Side-chain edits in a minibinder against a deazaflavin-dependent oxidoreductase

The target was a nitroreductase family deazaflavin-dependent oxidoreductase from Actinomycetota, or possibly one domain of it.

Target sequence: MNDQELDREEFCYVTTVGRRTGKPHTIEIWFAAHNNTLYILAGGGERADFVQNIVADPSAVVKIGEHAYRGVGRMVTEPDEAAIARVLIPTKYAHREDGLEEWAQTALPVAIDIKSQ

Starting binder sequence: NEAEEAIKKLKELIKDLNNLQAALLLAYYFKNSKDKELKKKLLKLIFKIIEDEKNPDFAKKIYKYVSRQIKKDLDDEDLEKLEELYEKIAKQ

This is the structural model for those sequences.
């Protein structure tokens, strides 16, 4: 599926491996798709469980609509990539909320690289 | 020169973005650059994106989001240009 088809869905469901339990940990969260990467802005920052799980084990499964994708999660550290993530999320969800641009500057950008096959 | 090279790279970054995303990304670099030549080039691109947008409601949306990000950093001349741009969009 291309970025536009993925972005029709309001939420994705990200499953990470619990860093302490080894059990699946699933969250519902906003995302934006760009060039086979899913971007997420974590409002809870580095303390969010799914972020810490990704740091410990980058394996992730992302459900978007009826499709599931295997992916590799990572923190976004490259400044240009972070800037893209901080633009994509507020623009995708601008119809729901105003003022997301300021929130996007404080939230933590996380990327999940997915396989397109 | 450095400003021209930066613009070339930014044009590549925005080519797969819609006009709102592109304008906001350029606004981010405008705010965070200390290079006056680059800032002028960025502002020209931002205004062109808004002027060239064919959907009037989308143009007003781009204007709203972008002006909130850059207005404090504009000199008087560029602030006048921004206000003139709003008048053009509002009349469509």
């Amino acid at each position: 599926m291309n970025d536009q088809e993925l972005d029709r869905e309001e939420f994705c469901y990200v499953t990470t491996v619990g860093r302490r339990t080894g059990k699946p940990h699933t969250i519902e969260i906003w995302f934006a798709a760009h060039n086979n990467t899913l971007y997420i802005l974590a409002g809870g920052g580095e303390r969010a469980d799914f972020v810490q799980n990704i740091v410990a084990d980058p394996s992730a499964v992302v459900k978007i609509g009826e499709h599931a994708y295997r992916g590799v999660g990572r923190m976004v550290t490259e400044p240009d990539e972070a800037a893209i993530a901080r633009v994509l999320i507020p623009t995708k969800y601008a119809h729901r909320e105003d003022g997301l641009e300021e929130w996007a500057q404080t939230a933590l950008p996380v990327a999940i690289d997915i396989k397109s096959q | 020169n450095e400003a021209e090279e930066a613009i070339k790279k930014l044009k590549e970054l925005i080519k797969d973005l819609n006009n709102l995303q592109a304008a906001l990304l350029l606004a981010y670099y405008f705010k965070n650059s200390k290079d006056k030549e680059l800032k002028k080039k960025l502002l020209k691109l931002i205004f062109k994106i808004i002027e060239d947008e064919k959907n009037p409601d989308f143009a007003k949306k781009i204007y709203k989001y972008v002006s909130r990000q850059i207005k404090k950093d504009l000199d008087d001349e560029d602030l006048e240009k921004l206000e003139e741009l709003y008048e053009k969009i509002a009349k469509q």

All structures and effects reported here were computed with a structural model and remain plausible predictions, untested by experiment.

(1) The first variant put tyrosine in place of Arg68, which lay on the binder's fourth helix and formed a salt bridge with the target's Glu101. The edit was expected to reduce affinity, and the starting sequence remained the working design. The model could not place the variant reliably. A rigid aromatic ring may have been a poor match for this acidic stretch of the target.

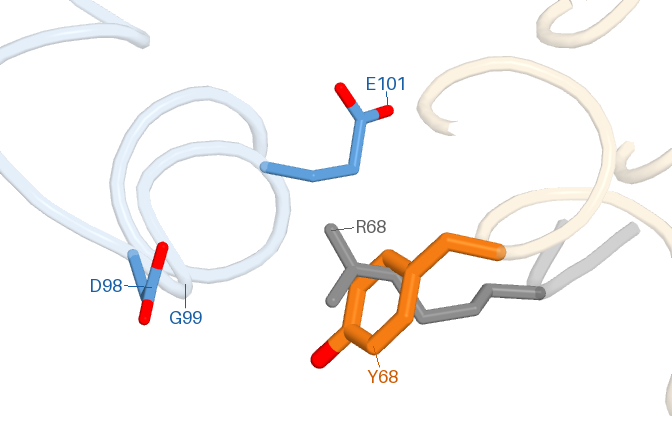
Tyrosine in place of Arg68 near the target's Asp98, Gly99 and Glu101, with the old side chain in gray, the new one in orange and target residues in blue. Throughout, dashed lines are the polar contacts of just the one model drawn; the text goes by what most predictions agree on, which may be fewer bonds.

(2) Leu25, on the binder's second helix, packed against the target's Ala83, Ile84 and Val87. With lysine in its place, affinity was expected to fall sharply, and the edit was dropped. No dependable binding arrangement emerged. These target side chains are all nonpolar, so the lysine would probably have had to shed water from its charge with no partner to compensate.

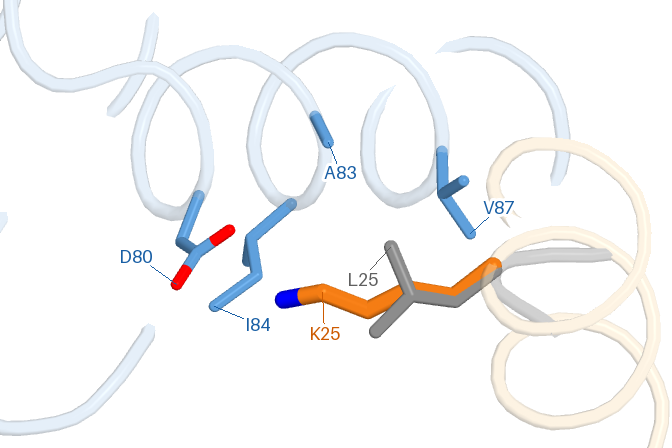
Lysine in place of Leu25, overlaid on the earlier design's pose, with the target's Asp80, Ala83, Ile84 and Val87.

(3) Glutamate was tried in place of Tyr28, a second-helix residue resting on the target's Ala83. Predicted affinity was essentially unchanged, and tyrosine was retained. The glutamate only grazed the target's Gln105, and the binder's Tyr65 lost its packing on Ala94. Neither ring contact appeared to contribute much at this stage.

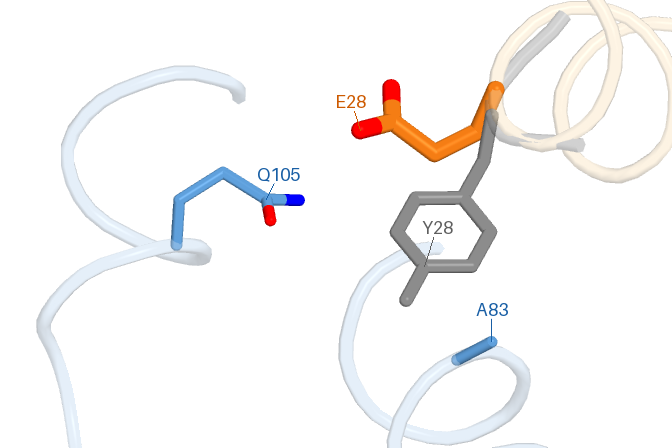
Glutamate in place of Tyr28, with the target's Ala83 and Gln105.

(4) In the loop after the binder's first helix, Asp16 made only glancing contact with the target's His34 and Asn35. Glutamine in its place was expected to reduce affinity and was not kept. The glutamine nevertheless packed on His34 and hydrogen-bonded to Asn35, so the contacts did not explain the result. The short, negative aspartate may have helped to shape the loop.

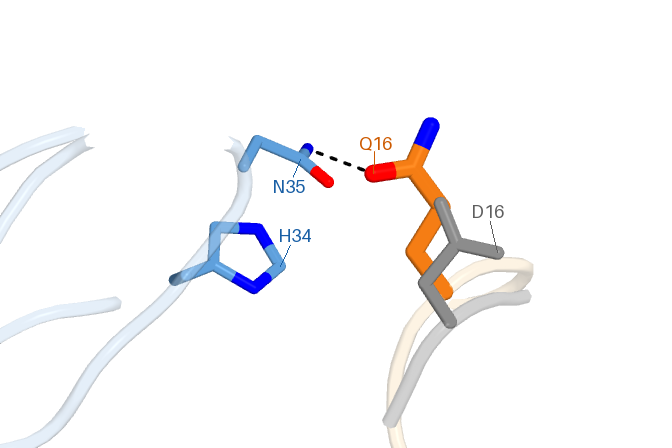
Glutamine in place of Asp16, with the target's His34 and Asn35.

(5) The next variant had proline in place of Leu13, which packed on the target's Asp80 from the first helix. A large reduction in affinity was expected, so leucine stayed. The position of the binder became uncertain. Proline lacks the backbone hydrogen that a helix uses for bonding, and it probably distorted this helix as well as removing the leucine's packing.

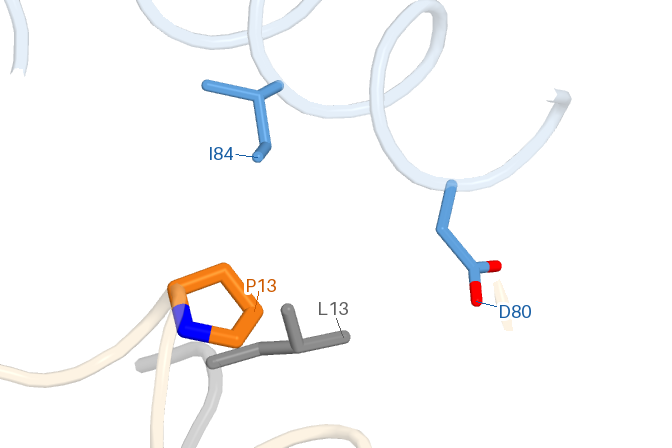
Proline in place of Leu13, with the target's Asp80 and Ile84.

(6) Glycine was introduced in place of Ala59, a fourth-helix residue with no persistent contact with the target. This edit was expected to enhance affinity, and the variant became the working design. Gly59 made no steady contact either, but further along the helix Arg68 gained a salt bridge with the target's Asp98. The effect was presumably indirect, perhaps a small adjustment in how the helix sat.

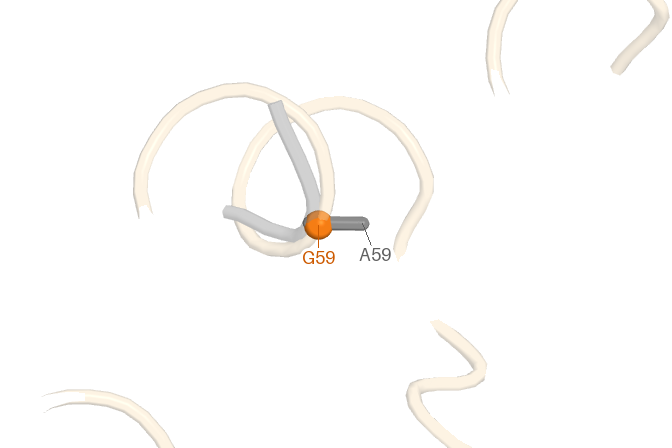
Glycine in place of Ala59, with no target residue near enough to be drawn.

(7) Lys31, on the second helix, also lacked a steady partner on the target. Arginine in its place left the expected affinity much as it was, and the working design kept lysine. The arginine found no lasting contact, consistent with an exchange of similar charges in a largely exposed position.

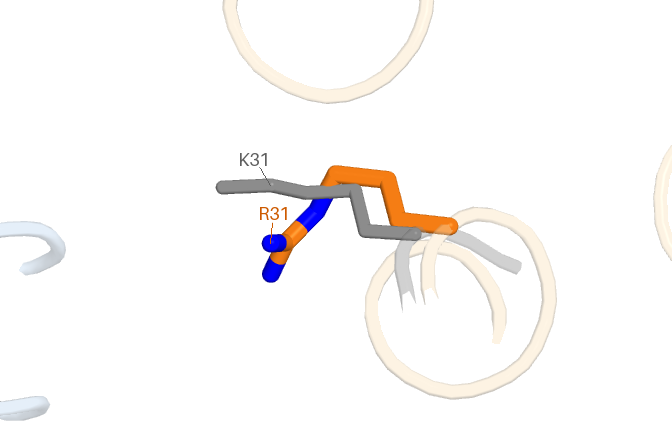
Arginine in place of Lys31, with no target residue within drawing range.

(8) This variant carried isoleucine in place of Leu24, which packed on the target's Val87 from the second helix. The edit was expected to reduce affinity and was discarded. Isoleucine only brushed Val87 and Thr91, while the binder's neighbouring Leu25 lost its packing on Ile84. Since leucine and isoleucine are similarly hydrophobic, shape was the likelier cause: branching next to the backbone may have disturbed the seating of the helix.

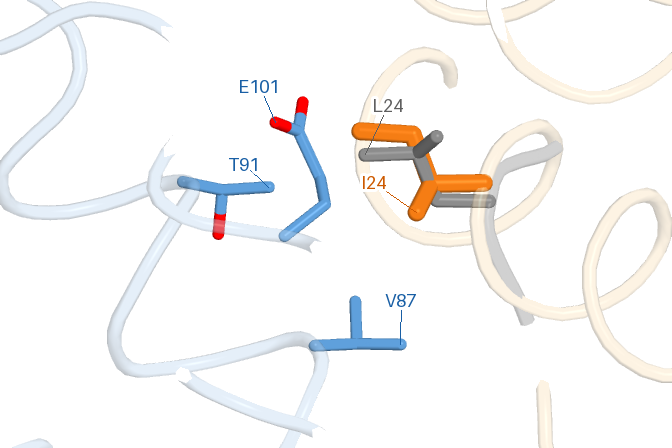
Isoleucine in place of Leu24, with the target's Val87, Thr91 and Glu101.

(9) On the fourth helix, Tyr65 packed against the target's Ala94 and Glu101. Lower affinity was expected with serine in its place, and the working design was left as it stood. Serine scarcely reached Glu101, and the binder's Arg68 lost its salt bridge with Asp98. So short a side chain may have given this part of the helix too little support against the target.

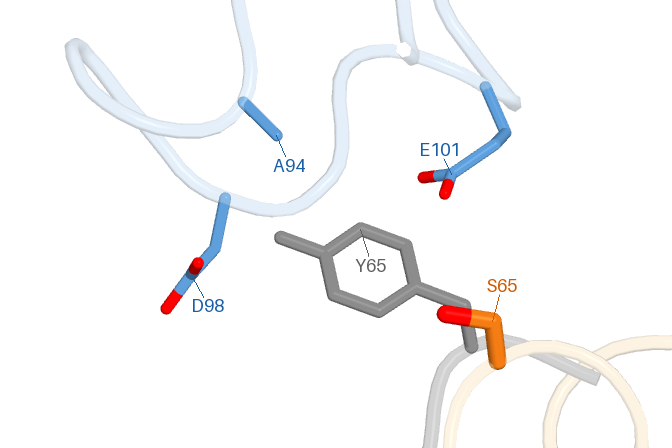
Serine in place of Tyr65, with the target's Ala94, Asp98 and Glu101.

(10) Aspartate was put in place of Tyr29, a second-helix residue that hydrogen-bonded to the target's Asp80 and packed on Ala83. The edit was expected to reduce affinity greatly and was rejected. The model settled on no trustworthy pose. Aspartate offered neither a ring for packing nor a hydroxyl for donating a hydrogen bond, and its charge was likely to be repelled by Asp80.

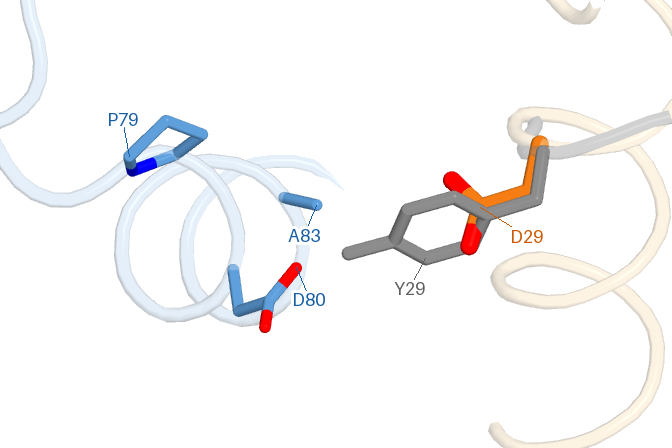
Aspartate in place of Tyr29, overlaid on the earlier design's pose, with the target's Pro79, Asp80 and Ala83.

(11) Lysine was next tried in place of Asp16, the loop residue lightly touching the target's His34 and Asn35. Expected affinity dropped steeply, and aspartate was again retained. No reliable complex was obtained. Both replacements had lengthened the side chain and removed its negative charge, and the positive one fared worse. This suggested a preference for a short or acidic residue, although length and charge could not be separated.

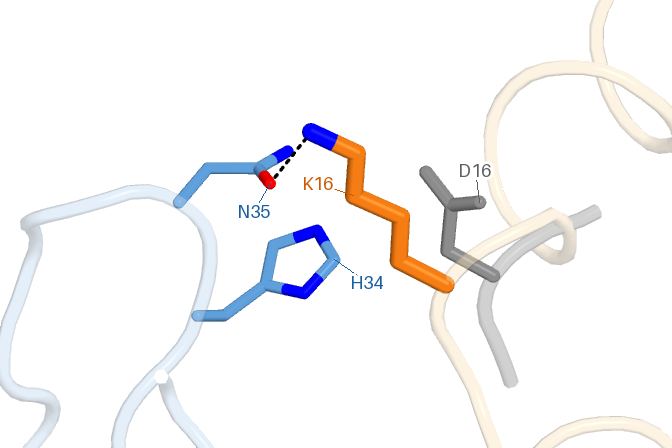
Lysine in place of Asp16, with the target's His34 and Asn35.

(12) Another variant had glutamine in place of Tyr65, whose ring lay against the target's Ala94 and Glu101. It was expected to enhance affinity greatly and was adopted as the working design. Gln65 itself made only slight contact with Ala94, but the interface shifted around it. The binder's Leu13 gained packing on Ile84, and Asp16 now packed on and hydrogen-bonded to Asn35. Meanwhile, the binder's Gln21 lost its packing on Val87 and Thr91, and Leu24 lost its packing on Val87. Removing the ring may have let the binder settle differently. Serine had also removed the ring without benefit, so glutamine's intermediate length or greater tendency to form a helix probably mattered too.

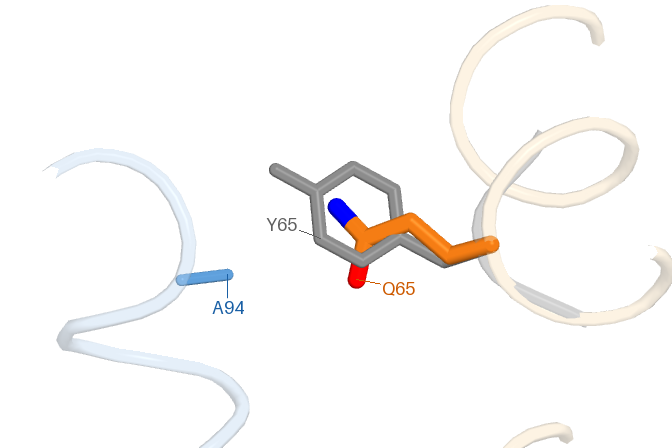
Glutamine in place of Tyr65, with the old binder overlaid on the new pose and the target's Ala94 shown.

(13) Arginine was substituted in place of Lys9, which had no steady contact with the target from its position on the first helix. The model pointed to enhanced affinity, and the edit was carried forward. Arg9 formed a salt bridge with the target's Asp80. As the charge was unchanged, the gain probably came from arginine's reach and its flat guanidinium group, which pairs well with a carboxylate.

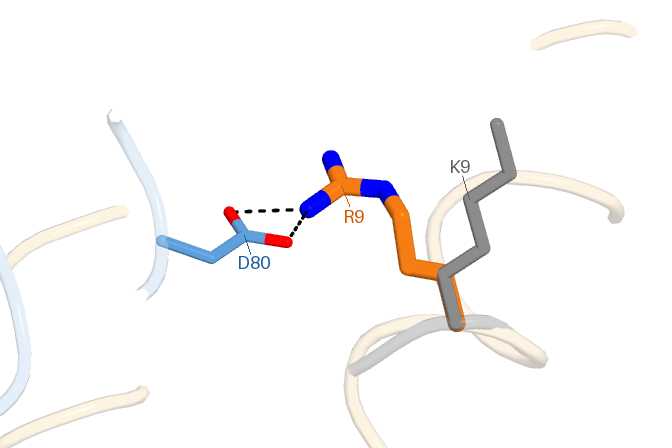
Arginine in place of Lys9, with the target's Asp80.

(14) Two edits were made together: asparagine in place of Leu24 and tryptophan in place of Gln69. Leu24 by then packed on the target's Thr91, while Gln69, on the fourth helix, packed on and hydrogen-bonded to Glu101. The pair was expected to enhance affinity, and both entered the working design. Asn24 hydrogen-bonded to Thr91, and Trp69 spread across Val87, Pro90 and Glu101. Elsewhere in the binder, Tyr28 gained packing on Arg86, Gln65 on Ala94, and Asn32 a hydrogen bond to Gln105, while Leu17 lost its packing on Leu88. The broad indole plausibly covered nonpolar surface while the asparagine, which like leucine does not branch next to the backbone, satisfied a nearby hydroxyl. Neither edit was tested alone, so neither could be given the credit.

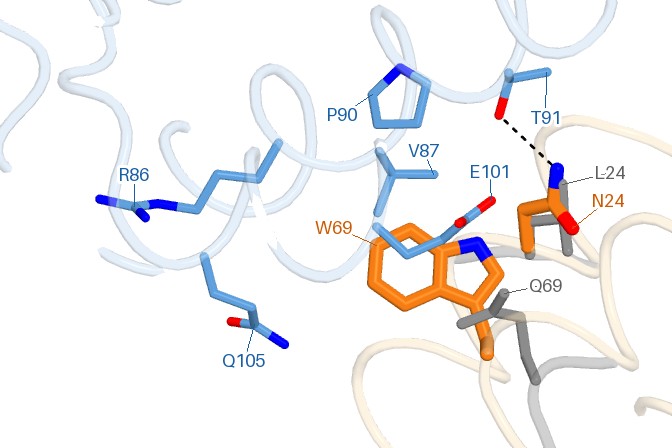
Tryptophan in place of Gln69 and asparagine in place of Leu24, with the target's Arg86, Val87, Pro90, Thr91, Glu101 and Gln105.

(15) The binder's Arg68 now formed a salt bridge with the target's Asp98, hydrogen-bonded to the backbone of Ala94 and packed on Glu101. Serine in its place was expected to make little difference to affinity, and arginine was kept. Ser68 hydrogen-bonded to Glu101. The salt bridge thus appeared dispensable in this design, and the earlier setback with tyrosine may have reflected the bulk of the ring or greater reliance on arginine in the starting interface.

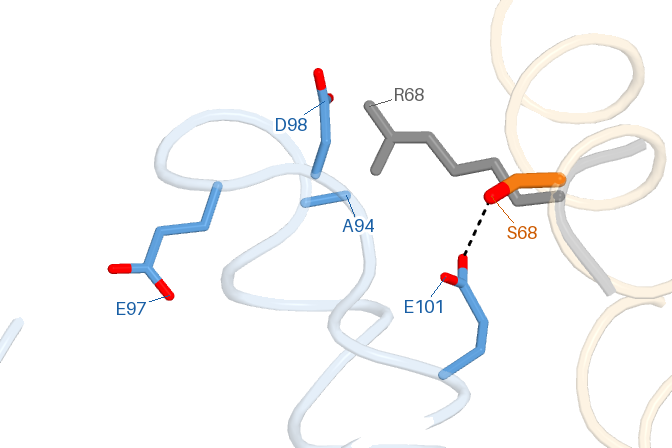
Serine in place of Arg68, with the target's Ala94, Glu97, Asp98 and Glu101.

(16) Tyrosine was tried in place of Leu17, a loop residue packed on the target's His34. No appreciable change in affinity was expected, and the edit was not taken up. Tyr17 hydrogen-bonded to His34 and packed on it, Ile84 and Leu88, but the binder's Leu13 lost its packing on Ile84. The larger side chain may simply have traded one contact for another.

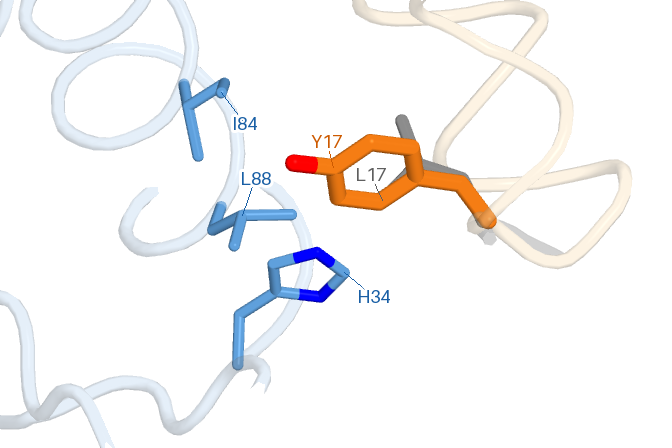
Tyrosine in place of Leu17, with the target's His34, Ile84 and Leu88.

The best design overall was variant 14, which combined Arg9, Asn24, Gly59, Gln65 and Trp69. It had a confidently modelled interface and was expected to bind far more strongly than the starting binder.

Final binder sequence: NEAEEAIKRLKELIKDLNNLQAANLLAYYFKNSKDKELKKKLLKLIFKIIEDEKNPDFGKKIYKQVSRWIKKDLDDEDLEKLEELYEKIAKQ

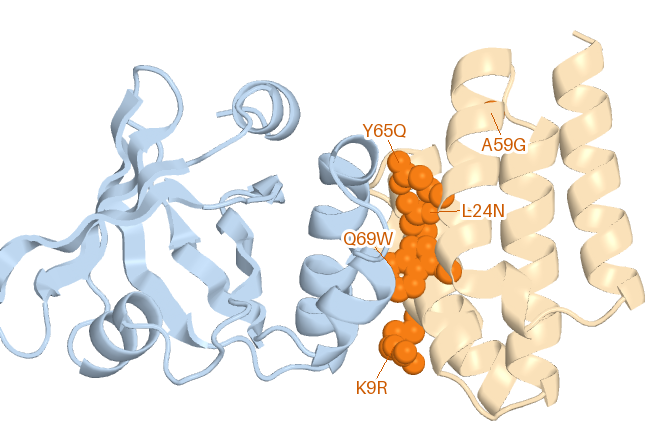
The whole final complex, with the target in pale blue, the binder in pale orange and the side chains that differ from the start as orange spheres.

Taken together, the predictions favored a binder that covered the target's helical surface from Asp80 to Ala94. Binder position 25 called for a hydrophobic side chain against Ala83, Ile84 and Val87, supported by leucine at 13 and by Leu20 and Gln21 against Thr91 and Leu88, respectively. The target's Asp80 was best met by hydrogen-bond donors, tyrosine at 29 and arginine at 9. Tryptophan at 69 over Val87 and Pro90 was favored jointly with asparagine at 24 beside Thr91. Position 65 preferred the medium-length, polar glutamine to tyrosine or serine, position 16 preferred aspartate, and glycine at 59 seemed to help indirectly. Positions 17, 28 and 31 tolerated the replacements tried, as position 68 did serine. The predictions weighed most heavily against a positive charge at 25 or 16, an acid at 29 facing Asp80, and proline at 13, and less heavily against glutamine at 16, isoleucine at 24, serine at 65 and tyrosine at 68.